# Mutating a minibinder against TP_0599

The target was the uncharacterized protein TP_0599 from Treponema pallidum.

Target sequence: MMQLRCACERVFDIEHETVISLDEHPEFVARIQQGDFLSYQCPACGARIRAEIKTEFVWHAKNVHLLLVPERERLRCLAFCAGMHMSDGDSADFCEPFVLREHQTPVIGYAELADRVAILAWDLNPEIVEAVKFFVLEGAPHLGDKRVSCFFERCVGDTGSRVMELHVYGIREQQTAIMPVPMNVYERVERERGKQAELFEALYVGAYLSYKNVFTDA

Starting binder sequence: MEISRKKLKKIIKVLVLSERDPRKASALQKLLNRVNNGAFADPGIDSVMIEKIRSSIKSNVDLLALMFGEDAKKNPEKYTDYFMKDIMKFL

In silico complex, binder last:
């Protein structure tokens, strides 16, 4: 049991599960993508509030255990993944050191959770999709600097002519873009993975996978 | 306190990936490029960008505490100044 506070100042209780099976609750896959997961309605004003709660998503069908890390813990998660240790003398002042278990794959914030869940739902390899995001953004300098956020949304079209829809946020002047990427780009990146070993290593900071990591290596 | 080049790269990388303000993140990325590749790789860091780097470090009290211990939570300005001394070698 925890409490949420609405912008209208109403405080109310919620129940949440710290471990959720996506195999047992396949309907949650769509809700996560729609932003309708960990989303609660204020009983006073009716506003919807999305609570970022540290939650493990078990998905045996996709052989993954996703750990949703709240955005406020981004720095601690990245520091842990980078192998930075908490100070020995001051570890107690953090109360709980950030811990990522060996089987857990972290995603930081709801946008990254929705992105990863969508990739997996379409039976795509997240490592290949992150590499595709890197190549697309590297080849499109007109979209501003390389710190825009690029998310996989869906595939469209028939099986033989599928296009990956990537959504790009944070372009200059708060513009957004939809980038259609033919599936043959994904297939080419997958096929050439062995020739691109340094790129694929650069996608990671420890267990954290993101195309953004490549831009910090170079 | 003196920070090794390898540790400095790691710290700045975490800052870049954690920073939500794109202008501060851009300044941090330029710093990281200079740490990785030397001053000739990115000569465009001006006083405005230096202040954005400083501001990002100062606001990340958890990072300062990880680096310097609990006293950094009480004295973030002091420890920001310490970290900036190491950074200025690359600016």
């Amino acid at each position: 049991m925890m409490q949420l506070r609405c912008a209208c100042e109403r405080v109310f209780d919620i129940e949440h599960e710290t471990v959720i099976s996506l195999d047992e609750h396949p309907e949650f896959v769509a809700r996560i993508q729609q932003g309708d997961f960990l989303s609660y309605q204020c009983p006073a004003c009716g506003a919807r509030i999305r609570a970022e709660i540290k939650t493990e998503f078990v998905w045996h069908a996709k052989n993954v255990h996703l750990l949703l890390v709240p955005e406020r813990e981004r720095l601690r998660c990245l520091a842990f993944c980078a192998g930075m240790h908490m100070s020995d003398g001051d570890s107690a002042d953090f109360c709980e050191p950030f811990v990522l278990r060996e089987h857990q794959t972290p995603v930081i914030g709801y946008a990254e959770l929705a992105d990863r869940v969508a990739i997996l739902a379409w039976d795509l390899n997240p490592e290949i999709v992150e590499a595709v995001k890197f190549f697309v953004l590297e080849g499109a300098p007109h979209l501003g600097d390389k710190r825009v956020s690029c998310f996989f949304e869906r595939c469209v079209g028939d099986t033989g002519s599928r296009v990956m829809e990537l959504h790009v946020y944070g372009i200059r002047e708060q513009q957004t873009a939809i980038m259609p990427v033919p599936m043959n780009v994904y297939e080419r990146v997958e096929r050439e993975r062995g020739k691109q070993a340094e790129l694929f290593e650069a996608l990671y900071v420890g267990a954290y996978l993101s195309y953004k990591n490549v831009f910090t290596d170079a | 306190m003196e920070i090794s080049r390898k540790k400095l790269k790691k710290i700045i990388k975490v800052l870049v990936l954690s920073e939500r303000d794109p202008r501060k993140a851009s300044a941090l990325q330029k710093l990281l490029n200079r740490v990785n590749n030397g001053a000739f790789a990115d000569p465009g860091i001006d006083s405005v960008m230096i202040e954005k780097i400083r501001s990002s470090i100062k606001s990340n009290v958890d990072l300062l505490a990880l680096m310097f211990g609990e006293d950094a939570k009480k004295n973030p300005e002091k420890y920001t100044d310490y970290f900036m001394k190491d950074i200025m070698k690359f600016l």

All structures and changes in binding described here were computed predictions, and none was checked by experiment.

## Binder helices 1 and 2

The first mutant, S26Q with Q29D, was about as likely to bind as the starting design, by the model. Binder Q29 had hydrogen-bonded to the backbone of target F215, whereas D29 lay against target K146 and formed a salt bridge with R147. Binder position 26 lost a faint contact. One polar interaction may simply have replaced another. The starting design remained the reference, the best design so far, on which each new mutant was built.

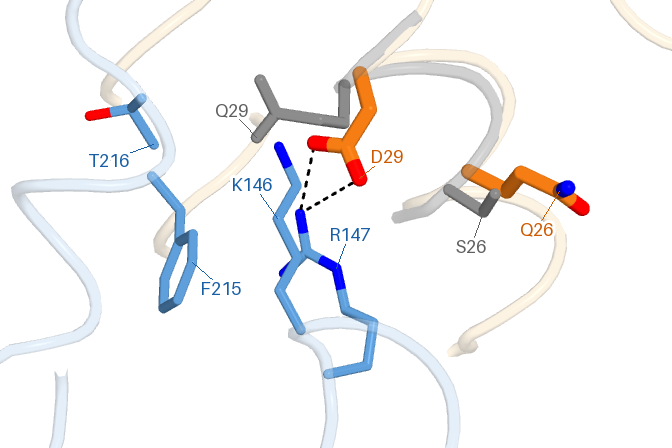
Binder Q29D and S26Q, with old side chains in gray, new ones in orange, and target K146, R147, F215 and T216 in blue. Here and below, any dashes link polar atoms that lie close in one sampled model; the text counts only contacts that most of the models share.

L17T with S26W made binding far less likely in the model. Binder L17 had nestled among target L78, K212 and T216, while S26 only grazed target R147. The mutant could not be placed reliably, so its contacts offered no explanation. The shorter, more polar threonine plausibly filled leucine's space poorly, though the bulky tryptophan may have contributed.

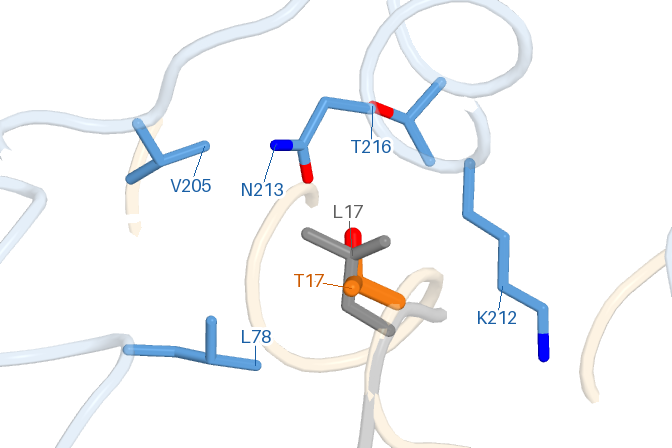
Binder L17T with target L78, V205, K212, N213 and T216.

## Around target M84 and F94

The model rated L66I with E70P more likely to bind, and this mutant became the reference. Binder position 66 stayed hydrophobic but moved its contact from target M86 to M84. Binder E70 had lacked a steady partner, whereas P70 rested against target F94. Proline rings pair well with aromatic faces and suit the start of a helix, either of which could have helped, but neither mutation was tested alone.

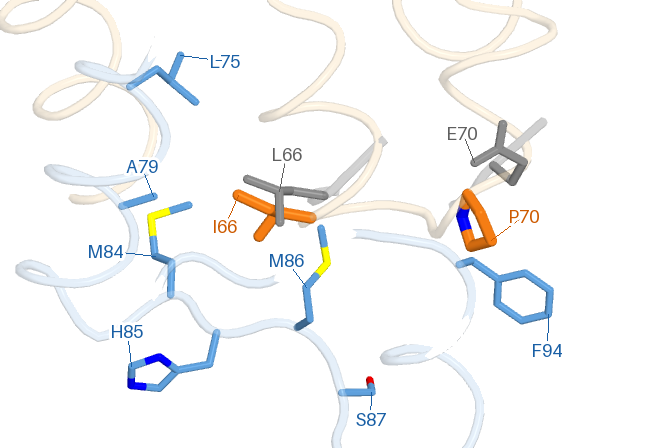
Binder L66I and E70P with target L75, A79, M84, H85, M86, S87 and F94.

With S18V and I66T, predicted binding became far less likely. Binder V18 kept serine's contact with target L75 and added R74, while T66 met target H85 instead of M84. The binder shifted, gaining a salt bridge from its K7 to target D88, but its V14, L17 and L32 lost contact with target A79, K212 and T216, respectively. The new interactions apparently did not repay the lost packing.

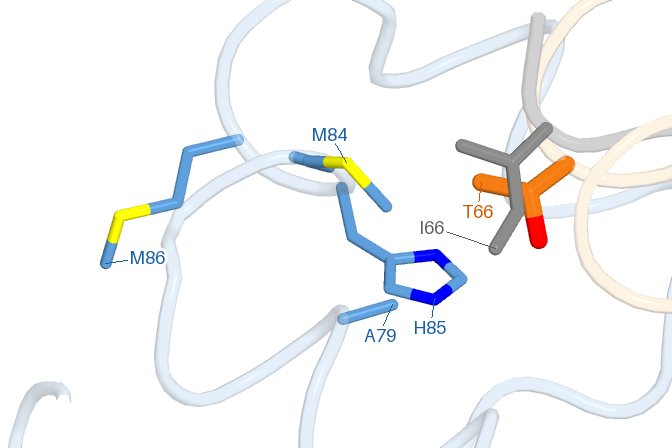
Binder I66T with target A79, M84, H85 and M86.

The mutant carrying L17N and P70E was far less likely to bind, by the model. In the reference, binder L17 touched target K212 and T216, and P70 touched target F94. No dependable arrangement emerged for the mutant. Both mutations put polar groups where nonpolar ones had made contact, so either could have been responsible.

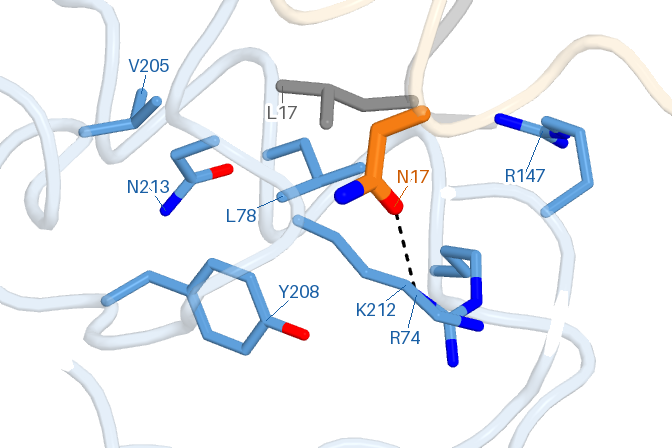
Binder L17N with target R74, L78, R147, V205, Y208, K212 and N213.

K6E with K73L made binding slightly more likely in the prediction, and both were carried forward. Binder position 6 had no lasting target contact before or after. At position 73, lysine had brushed target C95 and leucine brushed F94. Elsewhere, binder Q29 gained a hydrogen bond to the backbone of target T216. These small differences did not clearly explain the gain.

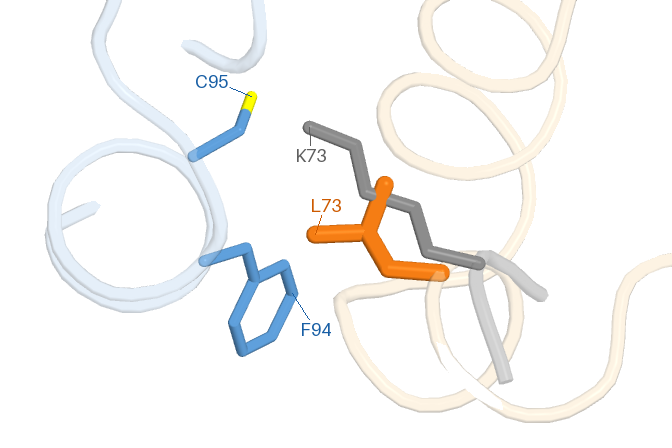
Binder K73L with target F94 and C95.

## Around target L75, R147 and T216

Combining K13L and S18D left the binder far less likely to bind, according to the model. Binder K13 had lain against target T216 and formed a salt bridge with D217, while S18 sat beside target L75. The mutant's placement was uncertain. Leucine cannot form that salt bridge, and aspartate would bring a charge next to a hydrophobic side chain, so both were plausible causes.

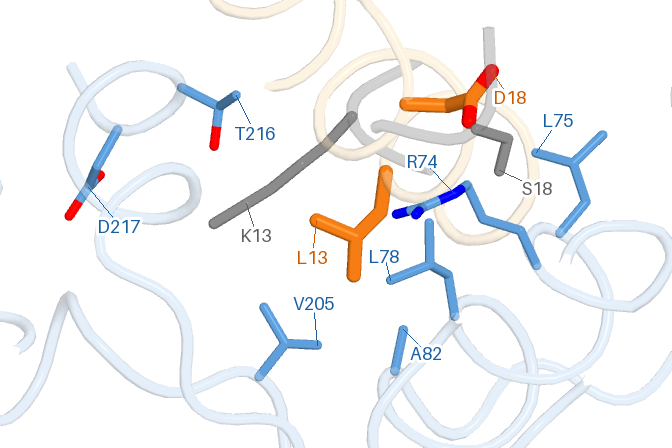
Binder S18D and K13L with target R74, L75, L78, A82, V205, T216 and D217.

A25Y with Q29G came out slightly less likely to bind in the model. Binder Y25 kept alanine's contact with target R147 and added a hydrogen bond to it, but G29 lost glutamine's bond to the backbone of target T216. Glycine also tends to destabilize helices, which may have helped cancel any benefit from tyrosine.

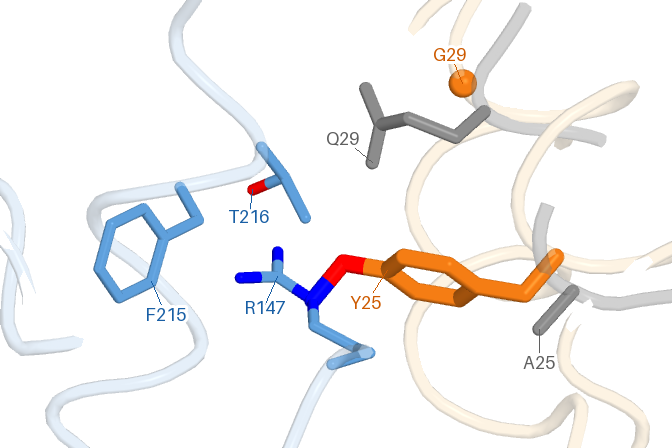
Binder Q29G and A25Y with target R147, F215 and T216.

## Binder helix 5 and its neighbours

For G69I with P70V, the model judged binding far less likely. Binder G69, in a loop, had no steady target contact, and P70 had leaned on target F94. The mutant gave no trustworthy complex to inspect. Glycine and proline have unusual backbone preferences, so two β-branched replacements may have distorted the turn into helix 5.

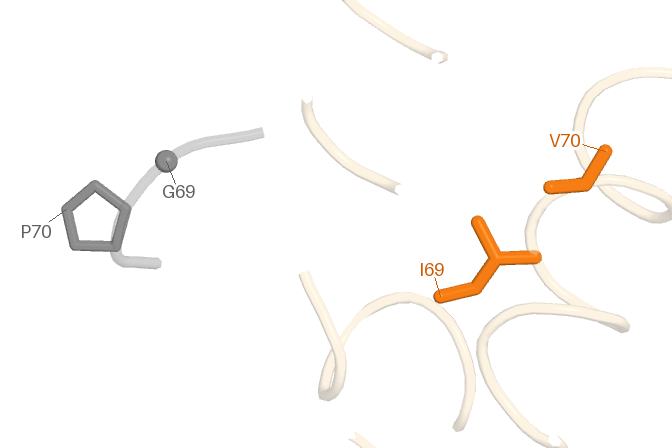
Binder P70V and G69I, with the reference binder overlaid on the mutant's pose.

I11M with L73W was more likely to bind, by the model, and became the reference. Binder position 11 contacted target M84 with either side chain. Where binder L73 had only skimmed target F94, W73 spread across M86, F94 and C95. Binder P70 also gained contact with target D90, and binder K74 with target F94. Tryptophan's broad ring seemed well suited to this hydrophobic patch, although its effect was not separated from methionine's.

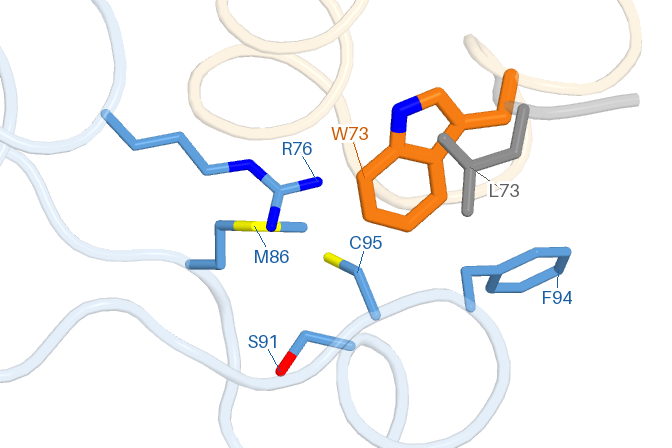
Binder L73W with target R76, M86, S91, F94 and C95.

Predicted binding was far less likely after I66D and W73K. Binder I66, which by then lay along target M84, H85 and M86, gave way to an aspartate that touched M86 and hydrogen-bonded to the S87 backbone. Binder K73 kept target F94 but exchanged M86 and C95 for a hydrogen bond to S91 and a salt bridge with D93. Charged groups are costly to remove from water, and these new bonds probably could not replace the hydrophobic cover.

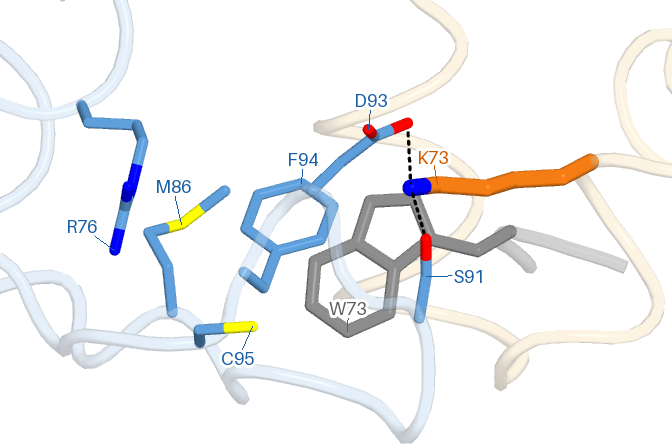
Binder W73K with target R76, M86, S91, D93, F94 and C95.

## Across the binder's contact face

The model found L17Q with I66S far less likely to bind. Binder L17 had fitted among target L78, K212, N213 and T216, and I66 had covered target M84 through M86. The mutant's position could not be settled. Glutamine is roughly as large as leucine, so polarity may have mattered at position 17, but serine also took nonpolar surface from position 66.

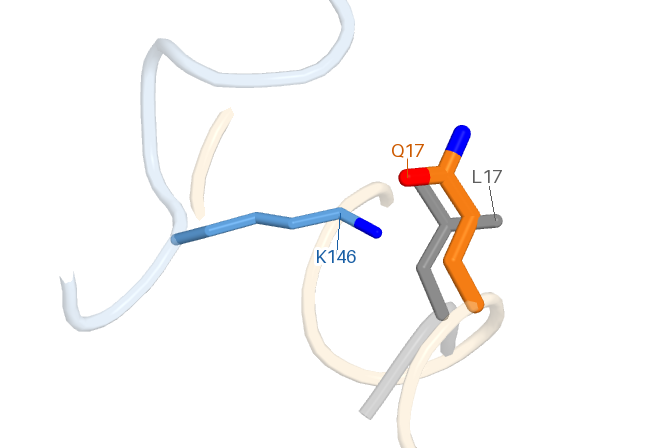
Binder L17Q with target K146, the reference binder overlaid on the mutant's pose.

P70E and K78E together made binding far less likely in the prediction. Binder E70 kept neither of proline's contacts with target D90 and F94, and binder position 78 had no steady partner in either form. The binder moved, and its K13 and L32 lost their packing against target T216. This was consistent with proline helping to seat the binder, though the charge reversal at 78 could also have mattered.

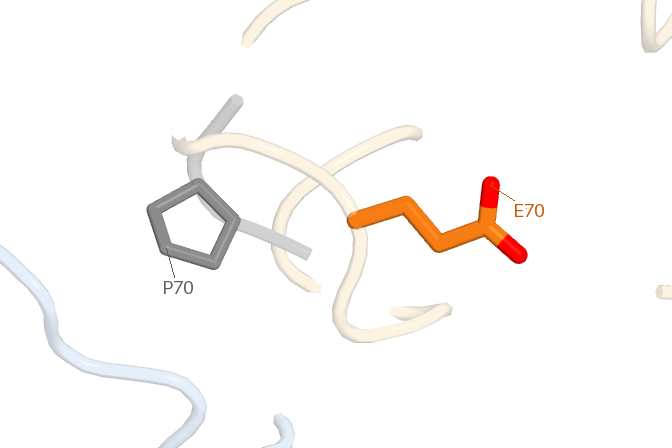
Binder P70E, with the reference binder superimposed on the mutant's pose.

S18Q with D62Q was, by the model, far less likely to bind. Binder Q18 reached target R74 as well as L75. Binder Q62 touched target L75, R76 and C95 but lacked aspartate's salt bridge to R76. Contacts from binder V14 to target A79 and from binder P70 to target F94 also disappeared. The missing charge pair, crowding at position 18, or both may have been the cause.

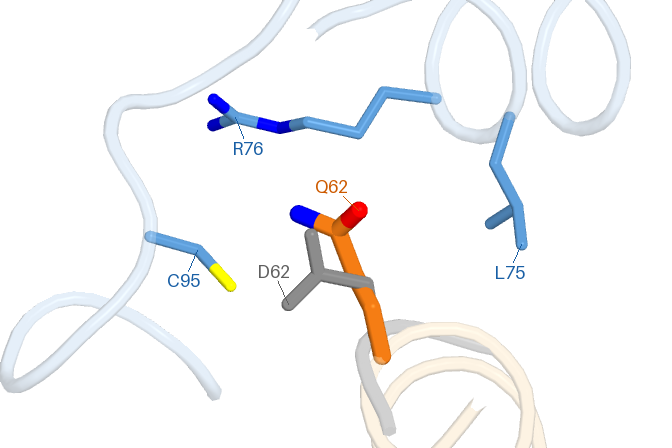
Binder D62Q with target L75, R76 and C95.

S26N with N36F left the modelled likelihood of binding essentially unchanged, so the reference stood. Binder position 26 still only grazed target R147. Binder F36 settled against target A218, where asparagine had lightly touched T216 through A218, but binder K13 lost its salt bridge to target D217. Gains and losses may have balanced.

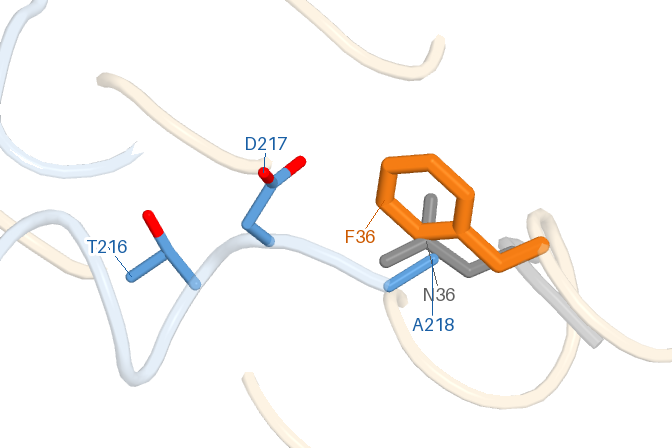
Binder N36F with target T216, D217 and A218.

## The whole interface

The best design carried K6E, I11M, L66I, E70P and K73W, the last by way of leucine. By the model, it was far more likely to bind than the starting design, and its interface was predicted with confidence.

Final binder sequence: MEISREKLKKMIKVLVLSERDPRKASALQKLLNRVNNGAFADPGIDSVMIEKIRSSIKSNVDLLAIMFGPDAWKNPEKYTDYFMKDIMKFL

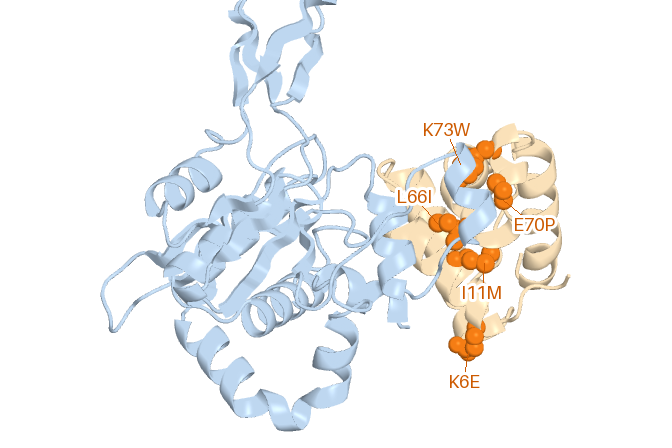
The final complex, with the target in pale blue, the binder in pale orange and side chains that differ from the start as orange spheres.

Because mutations came in pairs, preferences at single positions remained inferences. The predictions favored nonpolar cover over target M84, M86 and F94, supplied by isoleucine at binder position 66, proline at 70 and tryptophan at 73, with methionine at 11. They also favored keeping binder L17 against target L78 and T216, and a small, uncharged serine at 18 beside target L75. Charge appeared useful where binder K13 paired with target D217 and binder D62 with target R76. Binder helix 2 was more tolerant at positions 25, 29 and 36, though no mutant there improved the prediction.

The predictions disfavored polar replacements at binder positions 17 and 66, larger side chains at 18, replacement of the glycine and proline at 69 and 70, and removal of the charge at 13 or 62. Mutants that traded hydrophobic packing for extra hydrogen bonds or salt bridges were predicted to be less likely to bind.